# Minibinder variants against a Rhodobacterales protein phosphatase

The site on this Rhodobacterales protein phosphatase posed a mixed chemical problem. Its helices displayed leucine, alanine and proline, which offer little for a polar side chain to pair with, while charged groups and loop backbone lay close beside them. A binder had to cover the nonpolar surface without leaving those polar neighbours short of hydrogen bonds. Nothing here was measured: all structures and outcomes were computed predictions.

Target sequence: MPEFNIHALPLLAGQLALSPLPGRTRHYAADLPRLLAWRPDLVITLCEAHELERKGAGTLGEDLAAAGISWRHFPIRDFTAPAEDAGWRALSGEALAILQGGGKVLVHCFGGCGRSGMAALRLMIEAGEPAEAALPRLRAVRPCAVETASQMTWAEAT

Starting sequence of the 70-residue minibinder: MTPRQERTQGDTFDQLSRADAIDFIRAVAAILLRHYEANKAAGLDPETVERDYAAILEFVRDLIRRLLAQ

Modelled complex:
């Protein structure tokens, strides 16, 4: 039975992590404790609402808020990239400020690979890391990070 | 023998003050029990619901054990 894991790397003064959706392969209540124990300051959910609901994770934002964790929802259709920077820079600015202060940011989608890898890579590049250094470092902790060419293009278009 | 690097890095519960740790345990327990009760009320598979309850109890027990070890 696959486990819910958090794949973390240092970024700026803090930590950036990727994960699948809690509840993807097991049930939500079995996975959520691991996320909560990692104690992120910010969770960015890249799944669309129907993906959360289908896996019993529809209350994720409420549960995070009740635990004192900030939640932001930036939905991206599976296997795609955002067409434009539709609000990403405000969100990434918030994430980078947390990381710069030594905080913890978790990005997740459904599988924790494509959409989450794309967002994580873009955050690393926005933090000042050259793309040719960032991608291998990201894939060392999450080998499946970034699944499509359009995702790679968007991550590098900073 | 490898170092202890396979676990989730950045778990900071042990760094909390006693008061903050107690507050965190209360919040976590409330969240997980609410989810358990909702699943039970919705008629989800009883075996899954029972497993959820056992997992919640074990997680909360682990946090309490860690707090008391400080």
């Amino acid at each position: 039975m696959p486990e819910f894991n958090i794949h973390a790397l240092p970024l700026l003064a803090g930590q950036l992590a990727l994960s699948p959706l809690p509840g993807r392969t097991r049930h939500y209540a079995a996975d959520l404790p691991r996320l909560l124990a990692w104690r992120p300051d910010l969770v960015i959910t890249l799944c669309e609402a129907h993906e959360l609901e289908r896996k019993g994770a529809g209350t994720l934002g409420e549960d995070l808020a009740a635990a004192g964790i900030s939640w932001r929802h930036f939905p991206i259709r599976d296997f795609t990239a955002p067409a434009e920077d539709a609000g990403w820079r405000a969100l990434s600015g918030e994430a980078l400020a947390i990381l710069q202060g030594g905080g913890k940011v978790l990005v997740h989608c459904f599988g924790g690979c494509g959409r989450s890898g794309m967002a994580a890579l873009r955050l690393m590049i926005e933090a000042g890391e050259p793309a040719e250094a960032a991608l291998p470092r990201l894939r060392a902790v999450r080998p499946c990070a970034v699944e499509t060419a359009s995702q790679m293009t968007w991550a590098e278009a900073t | 023998m490898t170092p202890r690097q396979e676990r989730t890095q950045g778990d900071t519960f042990d760094q909390l003050s006693r008061a903050d740790a107690i507050d965190f345990i209360r919040a976590v327990a409330a969240i997980l029990l609410r989810h358990y009760e909702a699943n039970k009320a919705a008629g989800l598979d009883p075996e899954t619901v029972e497993r959820d309850y056992a997992a919640i109890l074990e997680f909360v027990r682990d946090l309490i054990r860690r707090l008391l070890a400080q």

Each trial was compared with the best design so far, initially the starting design.

Trial 1. The swap was H to T at position 35, in the binder's second helix, where histidine had rested against target Y28. Introduced into the binder, it lowered the predicted affinity and was not kept. The complex could not be modelled reliably, so the new contacts were unknown. Threonine, short and branched, may have been a poor substitute for a ring beside the tyrosine.

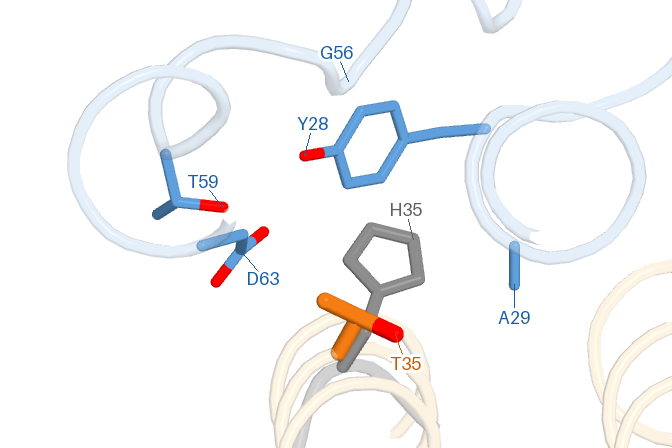
H to T at position 35, with the old side chain gray, the new one orange and target residues, including Y28, T59 and D63, blue. Throughout, dashed lines are the polar contacts of just the one model drawn; a bond that most other predictions lack is treated as absent in the text.

Trial 2. The swap was L to K at position 32 of the second helix, where the binder's leucine had touched target L32 and P33. When it was applied, binding was predicted to weaken greatly, and the starting design stayed. No dependable placement of the binder emerged. Lysine probably brought a charge against a nonpolar patch that could not compensate for lost hydration.

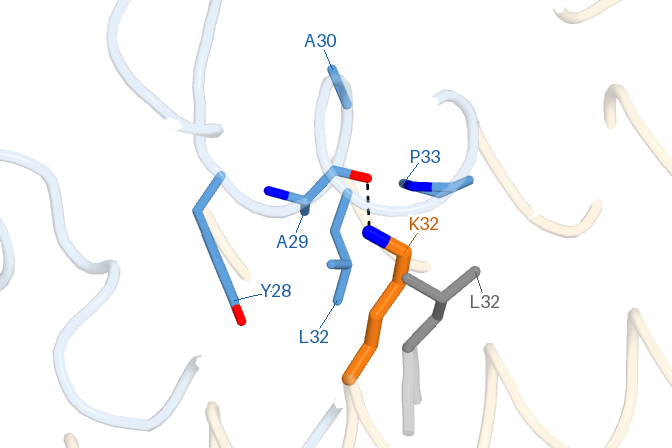
L to K at position 32, with target Y28, L32 and P33.

Trial 3. Two swaps came together, T to L at position 8 and H to D at position 35. Binder T8, in the first helix, had made no lasting contact, while H35 had lain against target Y28. Following these swaps, the modelled complex showed impaired binding, and both were dropped. Its geometry was uncertain. Loss of the histidine ring would fit trial 1, although an effect of position 8 could not be excluded.

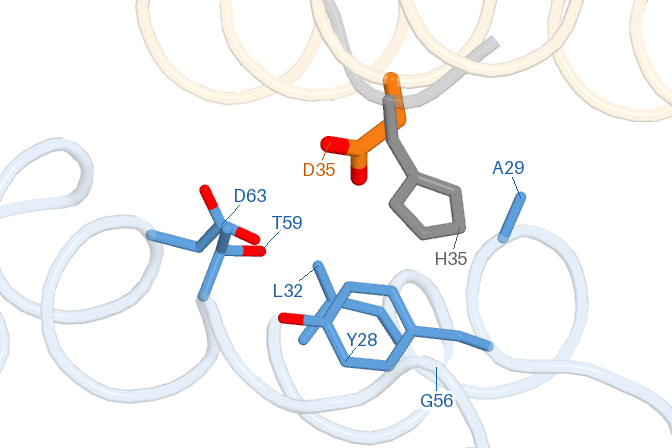
H to D at position 35, with target Y28, T59 and D63.

Trial 4. This trial paired I to Y at position 31 with H to L at position 35. In the second helix, binder I31 had covered target D63, A66 and A67, and H35 had met target Y28. The pair sharply weakened predicted binding and was discarded. The binder's position could not be settled. Tyrosine may have been too bulky against the alanines, and leucine lacked histidine's ring and polarity, but the effects were not separated.

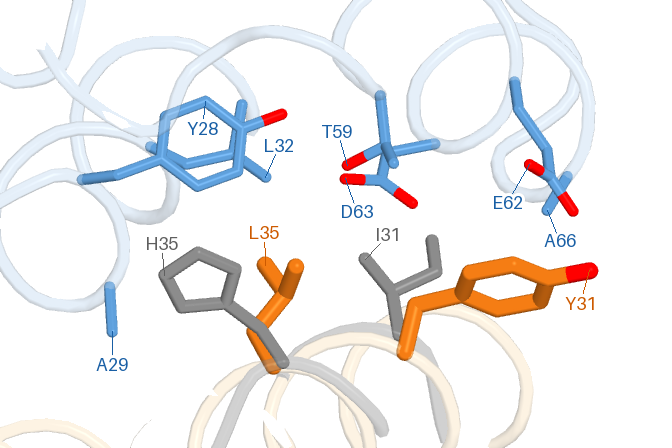
I to Y at position 31 and H to L at position 35, with target Y28, D63 and A66.

Trial 5. The swap was D to K at position 11, in the loop after the binder's first helix, where aspartate had touched target A37. Once introduced, it gave a greatly improved predicted affinity, and this variant became the best design so far. Binder K11 formed a backbone hydrogen bond with target R39, and binder Q5 gained hydrogen bonds to target S70 and the G68 backbone. Binder F24 lost its packing with target L36, as did binder T48 with target H27. Since the bond at position 11 involved backbone, the swap may have helped by resettling the loop rather than by pairing charges.

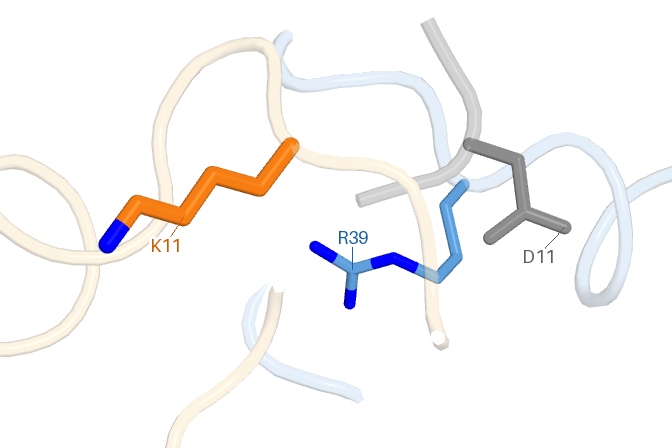
D to K at position 11 beside target R39, with the old binder overlaid on the new pose.

Trial 6. On the design carrying K11, the swaps were R to Y at position 4 and L to Q at position 16. Binder R4, in the first helix, had grazed target G68, and binder L16, in the loop, had leaned on target R39. With both applied, the interaction was expected to weaken severely, and neither was kept. Neither new residue held a contact, the binder shifted, and its Q5 came away from target G68 and S70. Leucine may have braced the loop against the arginine's hydrocarbon stem, though position 4 could also have contributed.

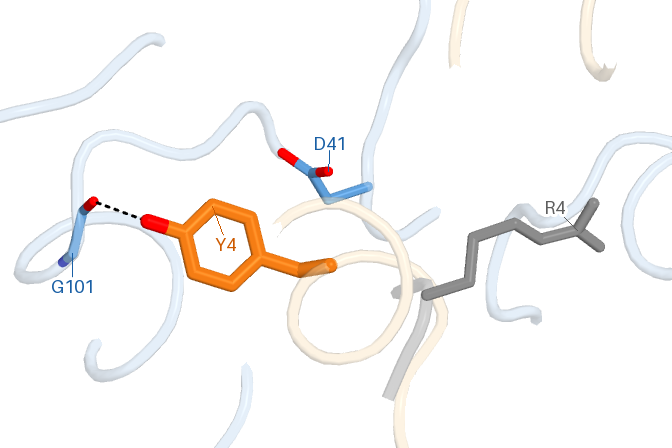
R to Y at position 4, with target D41 and G101 and the old binder overlaid on the new pose.

Trial 7. The swap was G to S at position 10, a loop residue that had made a backbone hydrogen bond with target D41 in the best design so far. Following the swap, computed binding was much impaired, so glycine stayed. Serine touched target G103, but the bond to D41 was gone. Binder Q5 also lost its contacts, while binder H35 gained a hydrogen bond to target T59. Glycine probably permitted a loop shape that was harder to adopt with a side chain.

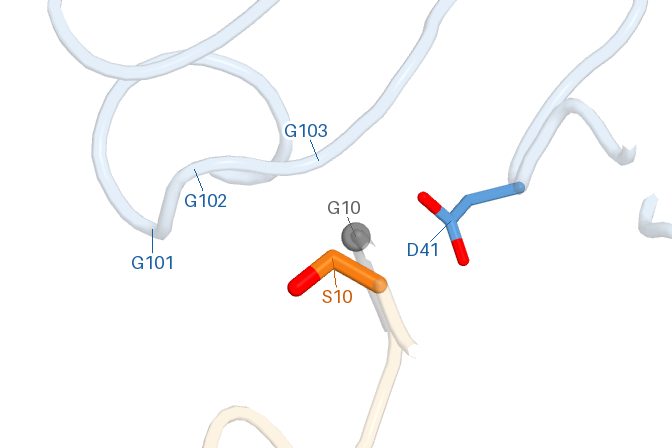
G to S at position 10, with target D41 and G101 to G103.

Trial 8. The swap was L to E at position 16, replacing the loop leucine that had lain along target R39. This change greatly weakened predicted binding and was set aside. Glutamate found no stable partner, the binder moved, and its Q5 again left target G68 and S70. An acid near arginine might have suggested a salt bridge, but none appeared. As in trial 6, the position seemed to need nonpolar packing.

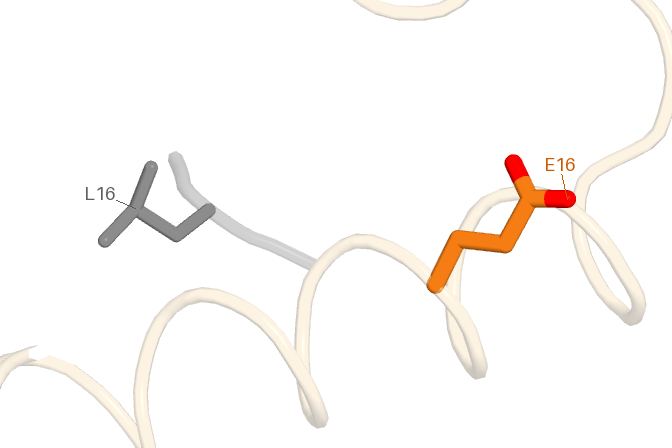
L to E at position 16, with the old binder overlaid on the new pose and no target residue near enough to draw.

Trial 9. The swaps were G to Y at position 10 and N to M at position 39. Binder G10 had made its backbone bond with target D41, and binder N39, in the second helix, had brushed target H27 and A29. Introduced together, they compromised the predicted affinity and were dropped. Y10 kept the bond and lay against target D41, I98, G101 and G103, while M39 met target H27. However, binder Q9 lost target D41 and I98, and binder L32 lost target L36. Tyrosine may have merely displaced its neighbour, though either swap could have caused the decline.

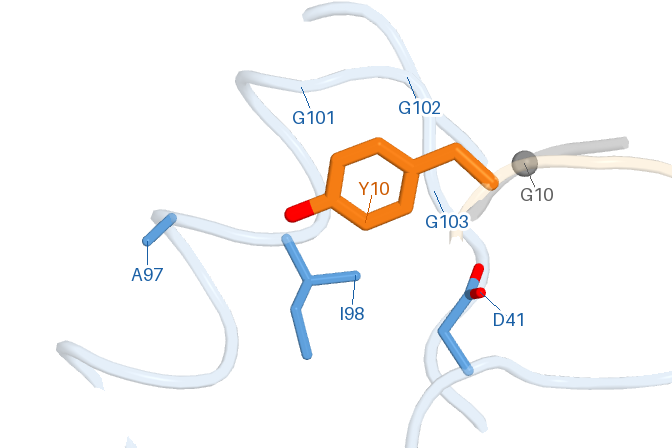
G to Y at position 10, with target D41, I98, G101 and G103.

Trial 10. This trial combined F to E at position 13 with H to R at position 35. Binder F13, in the loop, had lightly touched target R39, while H35 had sat against target Y28 and hydrogen-bonded to target D63. When both were applied, binding was predicted to fall steeply, and neither was retained. E13 made no lasting contact. R35 still met Y28 but bonded to the target G56 backbone instead of D63. The binder shifted, gaining packing through its F24 and V28 and losing the Q5 contacts. The longer arginine or the lost aromatic ring may have unsettled the fit.

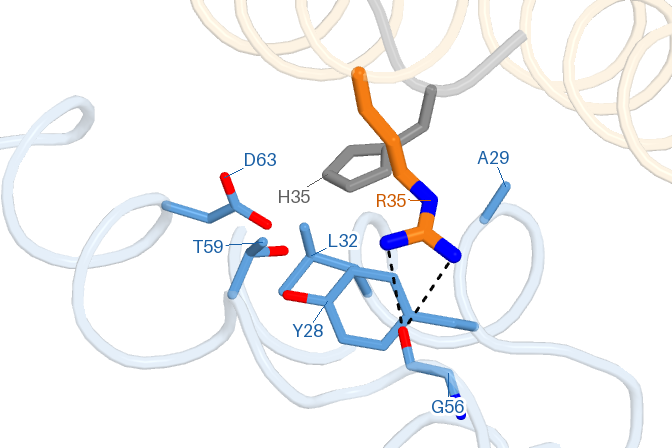
H to R at position 35, with target Y28, G56 and D63.

Trial 11. The swap was F to Y at position 59, in the third helix, where phenylalanine had covered target P33 and A37. Following it, the complex showed essentially unchanged predicted binding, and the swap was not adopted. Tyrosine kept only A37, and binder D52 lost its packing against target H27. The added hydroxyl appeared to be tolerated without finding a partner.

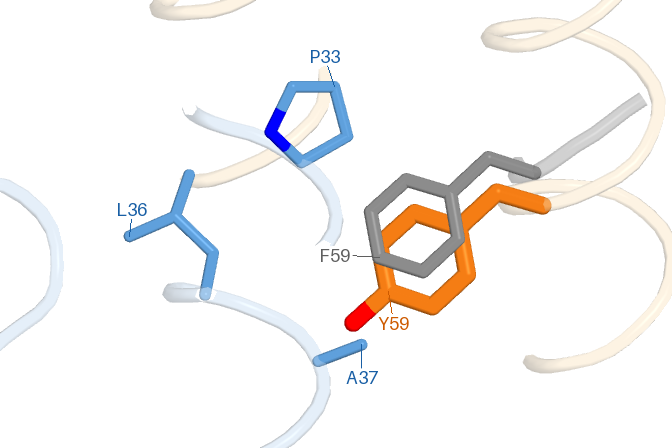
F to Y at position 59, with target P33, L36 and A37.

Trial 12. The swap was Q to S at position 5, in the first helix, where glutamine had hydrogen-bonded to target S70 and the G68 backbone. It left predicted binding about as it was, and glutamine stayed. Serine made no persistent contact. Those exposed bonds were apparently worth little, perhaps because water could replace them, so their loss in earlier trials was more likely a symptom than a cause.

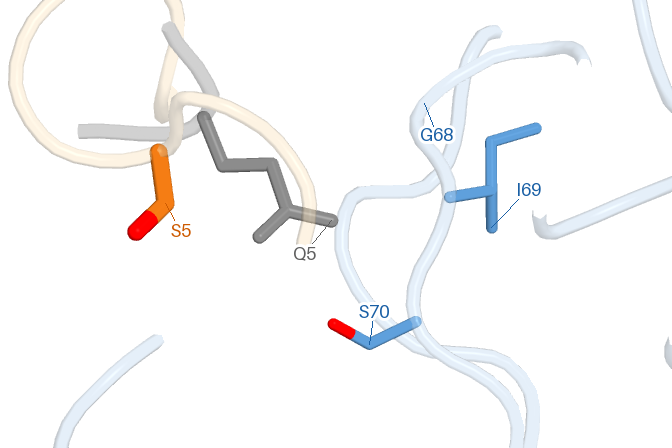
Q to S at position 5, with target G68, I69 and S70.

Trial 13. The swap was T to N at position 48, in the third helix, where threonine had only just reached target H27. In the binder, it gave a lower computed affinity and was not kept. Asparagine settled against H27. Target L36 gained contact with binder F24 but lost binder L32, and binder Q5 no longer packed against target G68. These small exchanges did not explain the result.

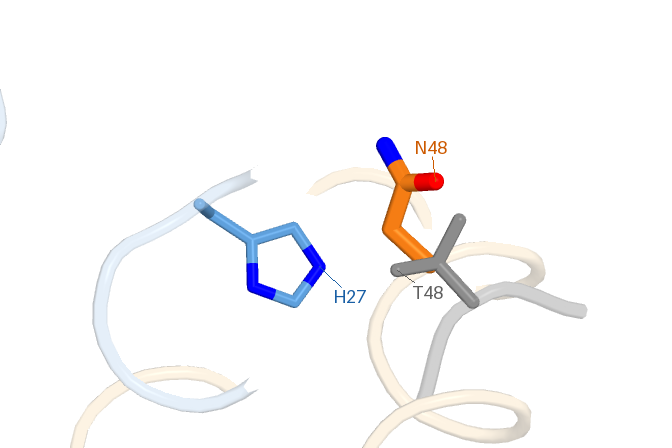
T to N at position 48, with target H27.

Trial 14. Two swaps were made in the third helix, I to G at position 56 and F to V at position 59. Binder I56 had held no regular contact, and F59 had covered target P33 and A37. When they were applied, binding was predicted to strengthen, and both joined K11 in the best design so far. G56 skimmed target A29 and P33, and V59 rested on target P33 and R34. Binder F24 and I31 gained target L36, and binder F13 gained target R39, while binder Q9 lost target I98 and binder L32 lost target L32 and P33. Less bulk may have let the helices seat differently, but neither swap could be credited alone.

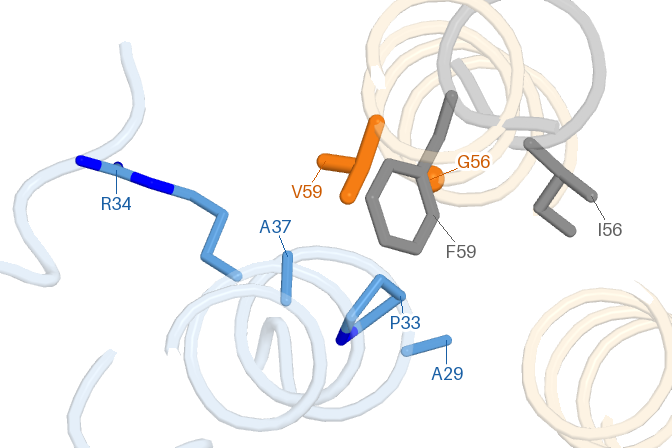
I to G at position 56 and F to V at position 59, with target A29, P33, R34 and A37.

Trial 15. The swaps were F to W at position 24 and L to Q at position 63. Binder F24, in the second helix, had touched target L36, A37 and R39, and binder L63, in the third, had touched A37. Following these changes, the modelled complex bound less well, and both were dropped. W24 kept those partners and added a hydrogen bond to the L36 backbone, while Q63 hardly reached A37. Binder Q9 and L32 gained contacts, but Q5, F13 and I31 lost some packing. The larger ring may have displaced its neighbours, or glutamine may have suited the alanine poorly.

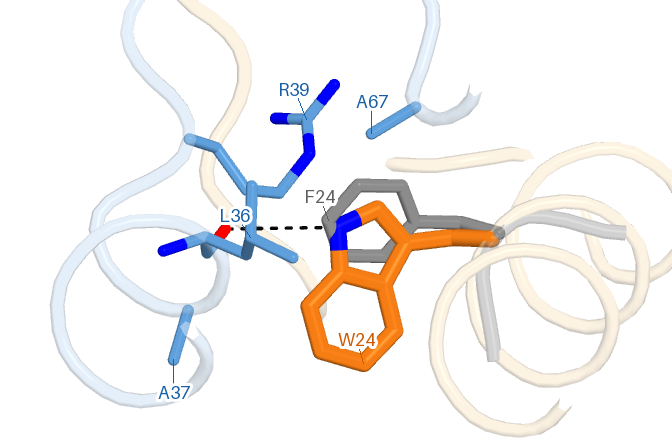
F to W at position 24, with target L36, A37 and R39.

Trial 16. The swap was Q to M at position 5, where glutamine had still bonded to target G68 and S70. It left expected binding roughly unchanged and was not adopted. Methionine lay against G68 without either hydrogen bond, and binder V59 lost contact with target R34. As with serine, the bonds seemed dispensable.

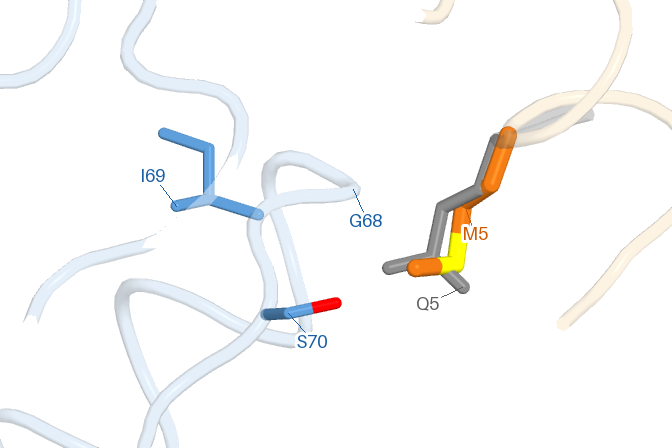
Q to M at position 5, with target G68, I69 and S70.

The best design overall came from trial 14 and carried D to K at position 11, I to G at position 56 and F to V at position 59. It was predicted to bind far better than the starting design, and its interface was modelled with confidence.

Final sequence: MTPRQERTQGKTFDQLSRADAIDFIRAVAAILLRHYEANKAAGLDPETVERDYAAGLEVVRDLIRRLLAQ

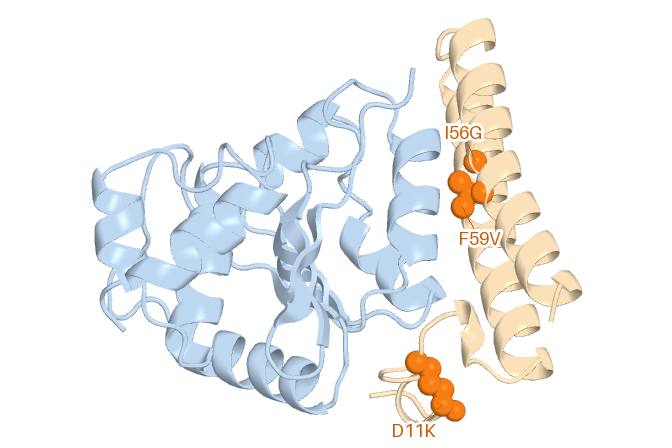
The whole final complex, with the target pale blue, the binder pale orange and side chains that differ from the start as orange spheres.

In the binder's loop, the predictions favoured glycine at position 10 and lysine over aspartate at 11, with backbone hydrogen bonds to target D41 and R39, and nonpolar F13 and L16 against target R39. In the second helix, binder F24, V28 and I31 supplied hydrophobic cover around target L36. Binder R34 formed a salt bridge with target D63, and binder H35 joined target Y28 and D63. Of these positions, 28 and 34 were never varied, and 13, 24 and 31 changed only alongside others.

In the third helix, the predictions favoured the smaller pair G56 and V59 near target P33, with binder D52 bonding to target H27 and binder L63 covering target A37. Position 5 tolerated both serine and methionine. Predicted binding fell with lysine at 32, with asparagine at 48, and in every variant that put a side chain at 10, a polar residue at 16 or anything other than histidine at 35, which made these the changes to avoid.